# A nanobody against the helical face of ribosome hibernation promoting factor

Target, ribosome hibernation promoting factor: MQVNISGQHVEVTQPLRDYVLEKLARVESHFDKITNVQVIMKVEKLQQKVEATLQIPGGEVVANAEHEDMYAAIDALADKLDRQLKKHKEKQQSLLQGAAAR

Starting nanobody: QVQLVESGGGSVQAGGSLRLSCAASGSISPFNVMGWYRQAPGKQRELVAAITNGLRPLYADFVKGRFTISRDNAKNTVYLQMNSLKPEDTAVYYCKADQALGGRSSEFEDYWGQGTQVTVSS

Co-folded model of the target and the binder:
């Protein structure tokens, strides 16, 4: 998994970079087909915002979160990614079961 | 209880190599992510490398191909091969392992080793 982290008018400090990488490693430990991740951090109207775009088999997953604290926004982002990847996995499994029944 | 024991640290001349090992014991369940962090005096602890149970590594930018993380799931052991060492790599290196408590990335339990000193002389 390759991870690119950038800020739009926000400094991405090493502690923030490490925190993002740690959370993404945990996500990948459950969903082993993620190839590339783009993370963008920004501040809008006093909110810390983070967006991730993940490349997976069959498409991509995009999630975003915001909070007054960037670390909390990253926590929320990781939880959203877990839920979206779980839904994608379940949909893929349902399609495979339908195909096998044919 | 889970115990992480680091070994392989020591003193080396700049340009040299060291191989760190960390063996985990006391857990029946496999670890999801294992990795290495380091802390130099007066600095914040920083991620060096991590590797998932699927053997997929992540590296900090400063590694720049000099270090290689690997993992033996059967032995619950993680390794860090450190090549082309520089005085700036001088630090205490800590092993970390985590386990999922559930399906969410916020539901992990972390385990840390005691640390092993790496010293790189000019």
């Amino acid at each position: 998994m390759q991870v690119n982290i950038s800020g739009q008018h926000v400094e991405v400090t090493q502690p923030l970079r490490d925190y993002v990488l740690e959370k993404l490693a945990r996500v990948e430990s459950h969903f082993d087909k993620i190839t590339n991740v783009q993370v963008i951090m920004k501040v809008e109207k006093l909110q810390q915002k983070v967006e991730a775009t993940l490349q997976i088999p069959g498409g991509e997953v995009v999630a975003n979160a915001e909070h007054e604290d960037m670390y909390a926004a990253i926590d929320a982002l990781a939880d959203k990614l877990d839920r979206q990847l779980k839904k994608h996995k379940e949909k893929q499994q349902s399609l495979l079961q339908g195909a096998a029944a044919r | 209880q889970v115990q992480l024991v680091e070994s392989g640290g020591g003193s080396v001349q700049a340009g040299g190599s060291l191989r760190l090992s960390c063996a985990a014991s006391g857990s029946i369940s496999p670890f999801n992510v294992m990795g290495w962090y380091r802390q130099a005096p007066g600095k914040q602890r920083e991620l060096v490398a991590a590797i998932t149970n699927g053997l997929r590594p992540l590296y900090a930018d400063f590694v720049k191909g000099r270090f290689t993380i690997s993992r033996d799931n059967a032995k619950n052991t993680v390794y860090l091969q450190m090549n082309s060492l520089k005085p700036e790599d001088t630090a205490v290196y800590y092993c970390k392992a985590d386990q999922a408590l559930g399906g969410r990335s916020s539901e992990f339990e972390d385990y840390w080793g005691q640390g092993t000193q790496v010293t790189v002389s000019s």

The site is mostly helical, running from target Q14 to H30, with M1, D32 and a second helix bearing D79 and D82 alongside. The nanobody's framework meets target R17, D18 and L21, CDR1 and CDR2 cover A25, E28 and S29, and CDR3 surrounds R26 and reaches D82.

None of these binders has been made or assayed, so every structure and binding effect is a prediction. Numbering is sequential along each chain, not an antibody scheme. Mutations are always in the binder, and each variant is compared with the template, the best design so far.

## CDR2 along the main helix

If P to A at position 57 goes ahead, the template is predicted to be roughly matched, so it stays. Both side chains only graze target M1, although binder T52 gains a hydrogen bond to target E28.

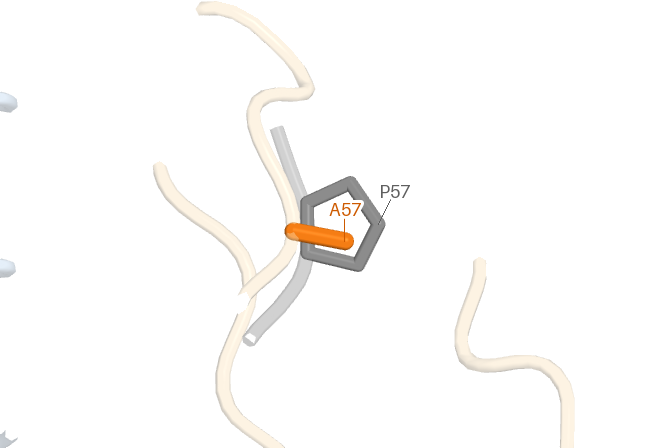
P to A at 57, with no target residue near enough to draw; close-ups show old side chains gray, new ones orange and target residues blue. The close-ups each come from a single predicted structure, whose polar contacts are dashed; the text counts only contacts that most of the models share.

The form with T to P at position 52, A to S at 100, G to N at 102 and G to P at 103 is predicted to grip much less tightly. It finds no reliable pose. Binder T52 rests on target S29, and the new prolines may distort both loops.

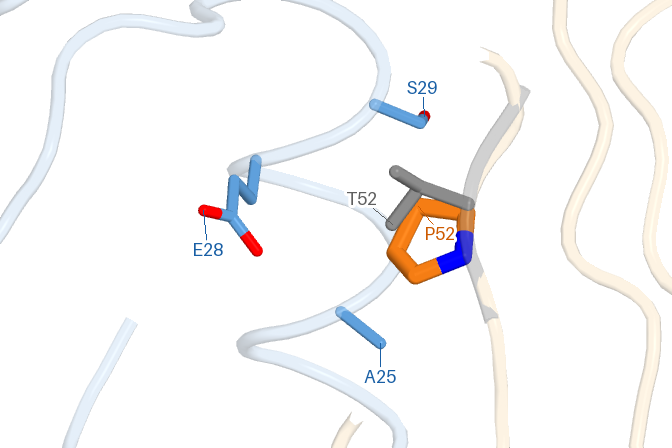
T to P at 52, overlaid on the template pose near target A25, E28 and S29.

With V to Y at position 33, R to V at 56, L to E at 58 and R to I at 104, predicted binding strength shrinks sharply. Placement becomes uncertain. Plausible costs include losing binder R56's salt bridge to target E28 and putting a charge against nonpolar M1 and A25.

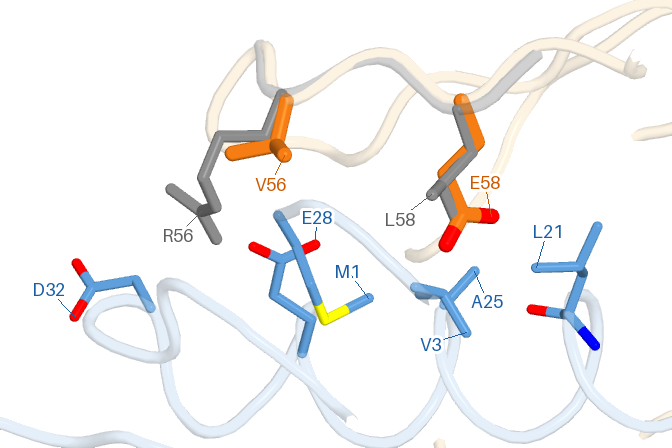
L to E at 58 and R to V at 56, overlaid on the template pose near target M1, A25 and E28.

Basically, L to W at position 58 pushes predicted binding far downward. Leucine packs against target M1 and A25, whereas the tryptophan variant cannot be placed with confidence. I suspect the indole is too bulky.

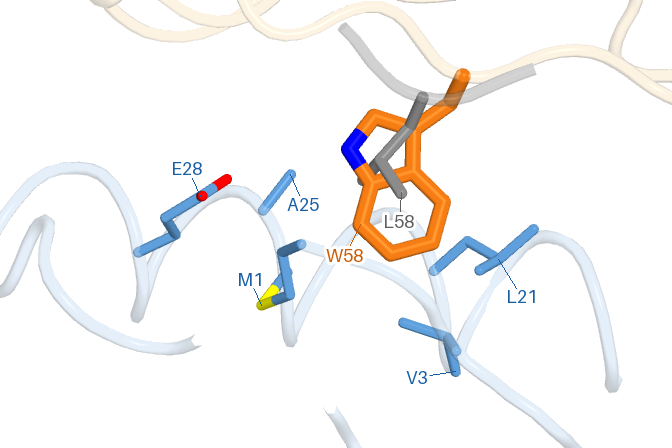
L to W at 58, near target M1, L21 and A25.

## The CDR3 tip and the CDR2 flank

The thing to know about T to L at position 52, G to K at 103, S to W at 105 and D to Y at 110 is that together they greatly weaken the predicted interaction. No convincing complex emerges. The set removes binder S105's hydroxyl, which bonds to target D82, and binder D110's salt bridge to R26.

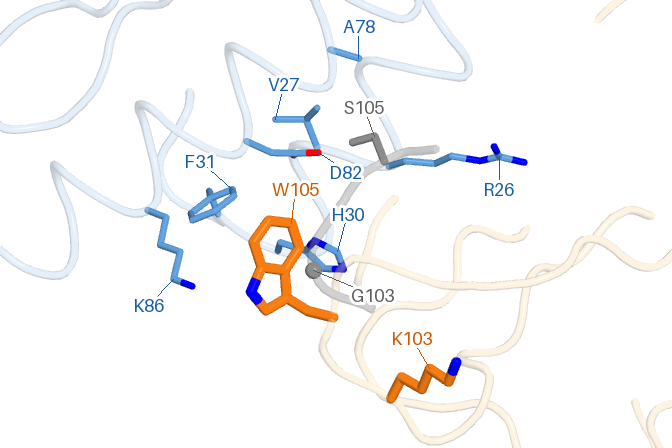
S to W at 105 and G to K at 103, overlaid on the template pose near target R26, H30 and D82.

If R to H at position 56, L to F at 58, G to A at 102 and S to Q at 105 go ahead, the template is predicted to remain the better binder. Phenylalanine still packs on target M1 and A25, but histidine loses the E28 salt bridge and glutamine the D82 hydrogen bonds. Binder F108 also leaves target H30, and new contacts from binder T52 apparently cannot compensate.

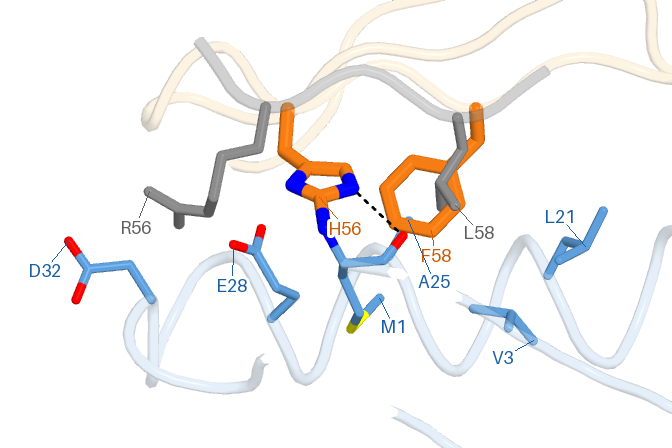
L to F at 58 and R to H at 56, near target M1, A25 and E28.

## Around target A25 and R26

The form with V to L at position 33, T to R at 52, N to S at 53 and D to N at 98 should grip far less tightly, by prediction. Its pose is unresolved. Larger side chains may crowd target A25 and S29, and position 98 loses the charge that pairs with R26.

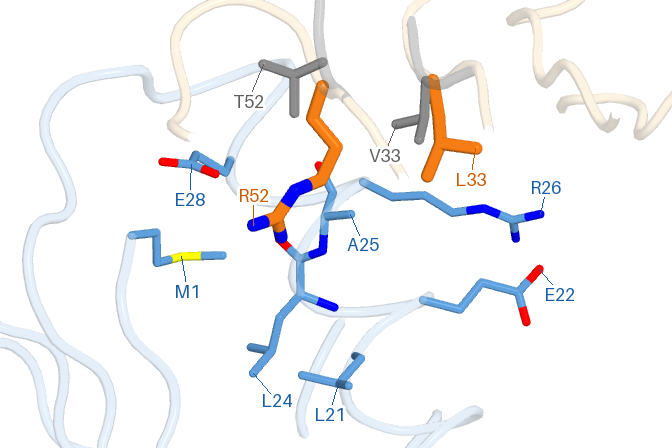
T to R at 52 and V to L at 33, overlaid on the template pose near target A25, R26 and E28.

For the variant with V to N at position 33, L to V at 58, R to Q at 104 and F to D at 108, computed binding strength falls steeply. It has no dependable placement. Binder V33, L58 and F108 all pack on the target, so lost hydrophobic surface is a likely explanation.

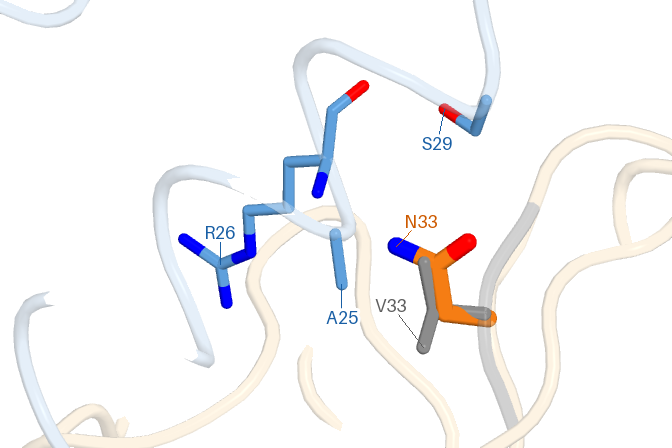
V to N at 33, overlaid on the template pose near target A25, R26 and S29.

Taken together, R to K at position 56, G to H at 102, R to K at 104 and S to Y at 106 push predicted binding well downward. Docking is inconclusive. Tyrosine may disrupt binder S106's hydrogen bond to target D79, but no mutation is isolated.

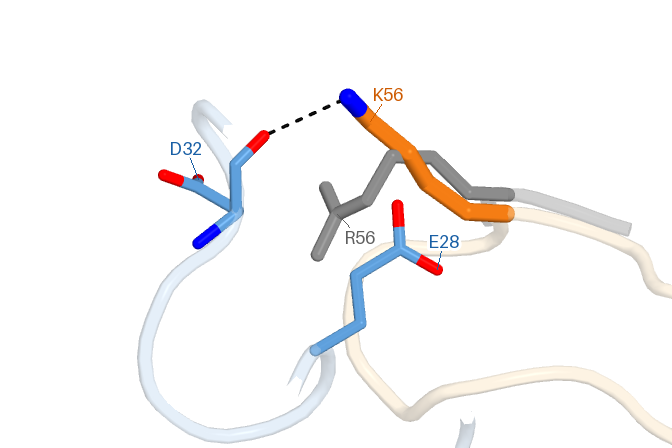
R to K at 56, near target E28 and D32.

What matters about F to P at position 108 is that it severely weakens the modelled interaction. The phenyl ring lies against target R26 and H30, and with proline no trustworthy pose remains. Lost packing and a constrained backbone could both contribute.

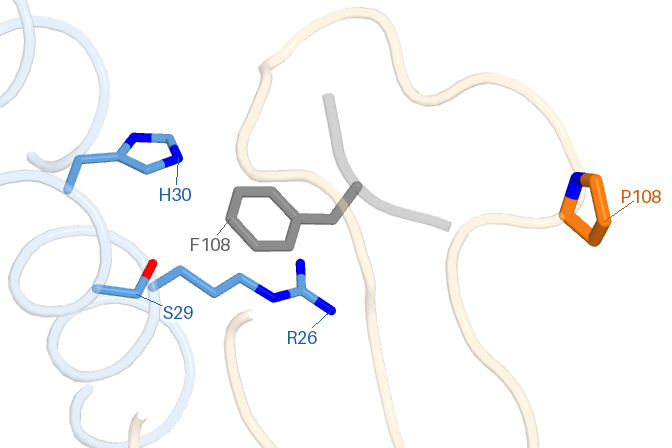
F to P at 108, overlaid on the template pose near target R26, S29 and H30.

If we take N to Y at position 53, K to N at 96, G to S at 103 and S to T at 105, the template is expected to bind far better. The variant never settles into a clear pose. Binder K96's salt bridge to target E22 is removed, and threonine's extra methyl may fit poorly beside D82.

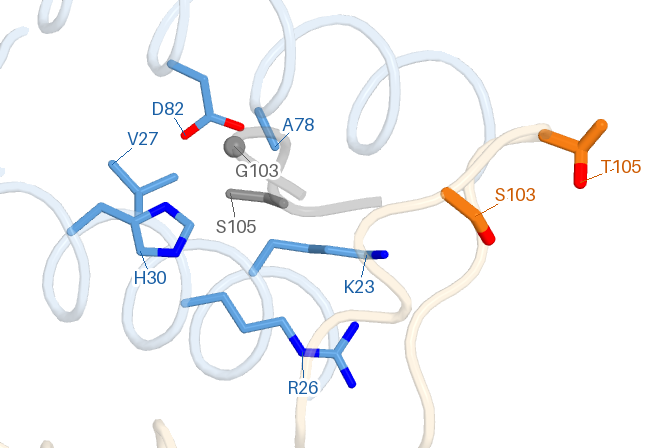
S to T at 105 and G to S at 103, overlaid on the template pose near target R26, H30 and D82.

## Beside target E28, S29 and H30

The form with N to H at position 32, R to Y at 56, L to F at 58 and F to L at 108 has a much looser predicted grip. Its position is indeterminate. Contacts to target S29, E28 and R26 are all at stake, and since F58 has docked before, it is unlikely to be the whole cause.

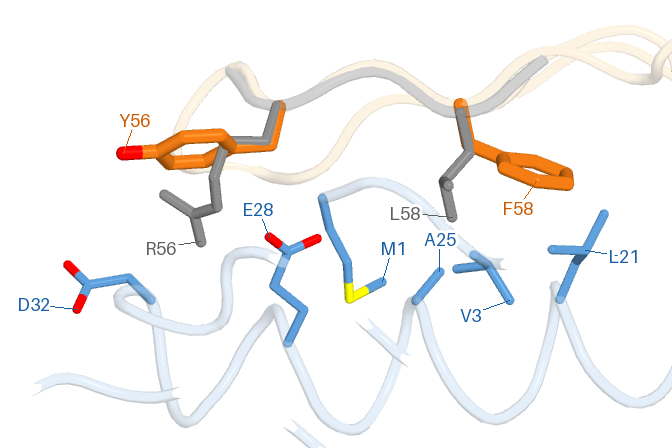
L to F at 58 and R to Y at 56, overlaid on the template pose near target M1, A25 and E28.

For the variant with G to N at position 54, R to K at 56, D to E at 98 and A to L at 100, predicted binding strength grows, and it becomes the template. Where glycine made no steady contact, binder N54 hydrogen bonds to target E28's side chain and backbone and packs on D32. Its amide, both donor and acceptor, suits this polar helix end. Binder L100 now packs on target H30, and E98 keeps the R26 salt bridge.

Binder T52 adds contacts to A25 and E28, while the salt bridges from positions 56 and 96 disappear, so neither seems indispensable. This comparison alone cannot divide the credit.

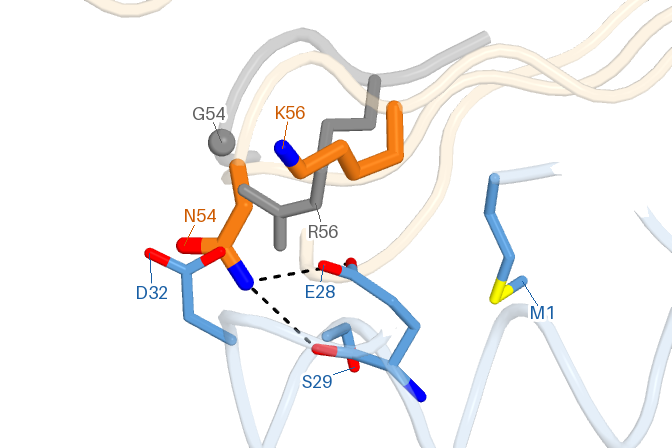
R to K at 56 and G to N at 54, near target E28, S29 and D32.

Combining N to G at position 53, L to I at 58, Y to D at 59 and S to P at 106 drives predicted binding far downward. No credible pose results. Binder N53 loses the side chain that lies on target S29, and isoleucine may fit M1, L21 and A25 less well than leucine.

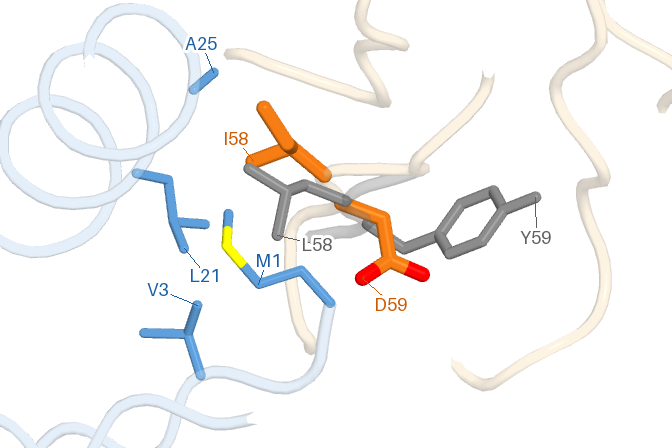
L to I at 58 and Y to D at 59, overlaid on the template pose near target M1, L21 and A25.

The point about N to G at position 54 is that it greatly weakens the predicted interaction. The contacts from this position to target E28 and D32 vanish, and binder N53 slips off S29. This lone reversion shows that the template depends heavily on N54.

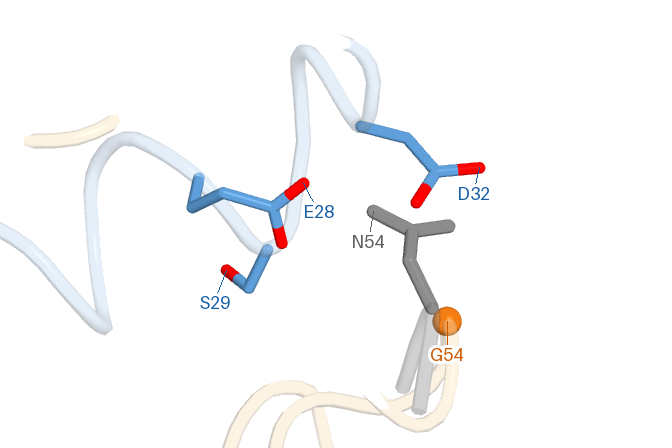
N to G at 54, near target E28, S29 and D32.

## CDR1 and the neighboring loops

If N to I at position 32 goes ahead, the template is predicted to be by far the better binder. Asparagine packs on and hydrogen bonds to target S29, while the isoleucine variant has no secure placement. A branched, nonpolar side chain probably suits that hydroxyl poorly.

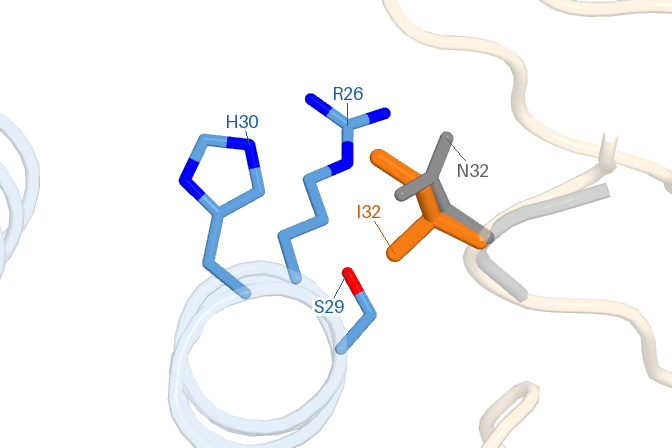
N to I at 32, overlaid on the template pose near target R26, S29 and H30.

The form with P to S at position 30 is predicted to grip more tightly, and it becomes the template. Neither residue steadily touches the target, so direct contacts do not explain the gain. Perhaps a freer CDR1 lets the binder settle differently: its L100 and S105 now pack on target R26, and its D61 on R17, though its D110 loses the R26 salt bridge.

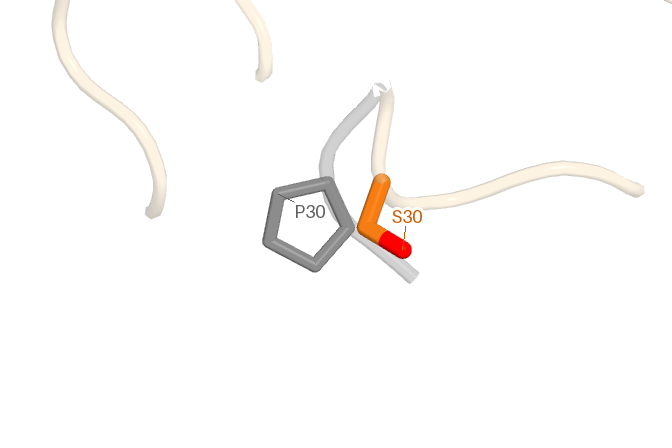
P to S at 30, with no target residue near enough to draw.

With P to G at position 57, L to N at 100, G to L at 102 and F to L at 108, expected binding strength drops sharply. The pose is unreliable. Binder L100 and F108 both cover target R26, and glycine may loosen the backbone hydrogen bond from position 57 to M1.

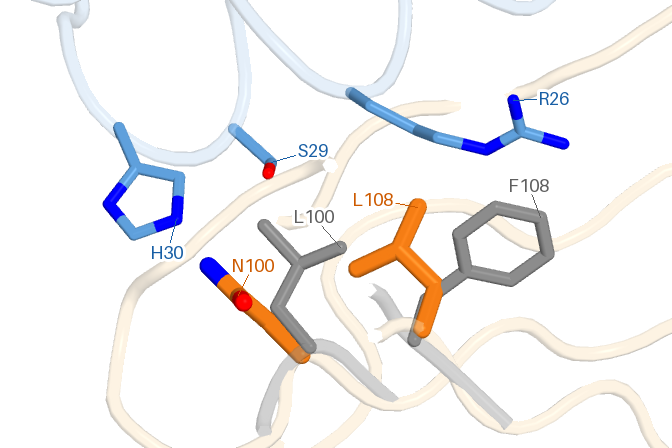
L to N at 100 and F to L at 108, overlaid on the template pose near target R26, S29 and H30.

Basically, N to Y at position 54, R to K at 104, S to Y at 105 and S to L at 106 push predicted binding far downward. No well-defined complex forms. Bulky rings replace the small side chains bonded to target E28 and D82, and either could be responsible.

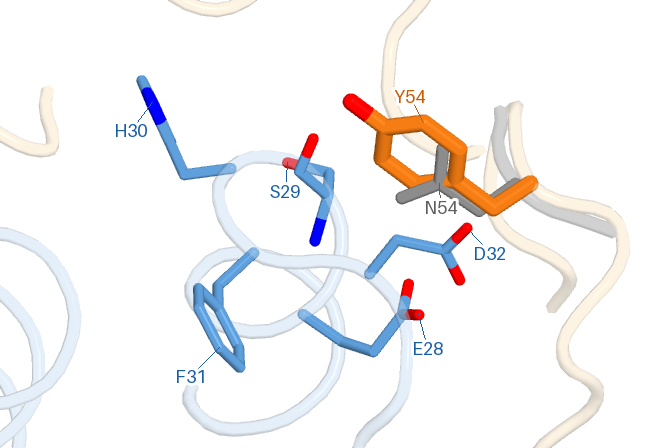
N to Y at 54, overlaid on the template pose near target E28, S29 and D32.

## What this face asks of a binder

The best design carries P to S at position 30, G to N at 54, R to K at 56, D to E at 98 and A to L at 100. It is predicted to bind far better than the start, with moderate confidence in its interface.

Final nanobody: QVQLVESGGGSVQAGGSLRLSCAASGSISSFNVMGWYRQAPGKQRELVAAITNNLKPLYADFVKGRFTISRDNAKNTVYLQMNSLKPEDTAVYYCKAEQLLGGRSSEFEDYWGQGTQVTVSS

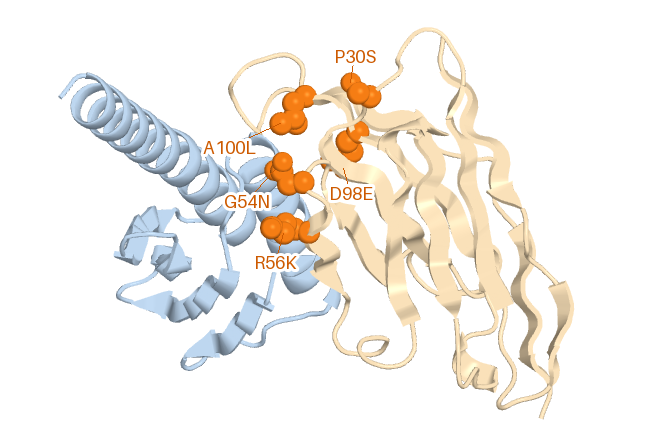
The final complex, with the target pale blue, the binder pale orange and changed side chains as orange spheres.

The predictions favor compact polar side chains at the helix end: binder N54 against target E28 and D32, and N32 against S29, with T52 and N53 alongside. They favor moderate hydrophobic bulk over target M1, L21 and A25, supplied by binder L58, L47 and V33. Target R26 is best served by an acid at binder position 98, with L100 and F108 packed around it. Binder S105 bonds to target D82, and framework Y37 and D61 meet E22 and R17. Just off the interface, serine is preferred to proline at binder position 30.

Single mutations argue against tryptophan at 58, proline at 108, isoleucine at 32 and glycine at 54. Enlarging binder residues 33, 52 or 105 also looks risky, but that evidence comes only from combined mutations.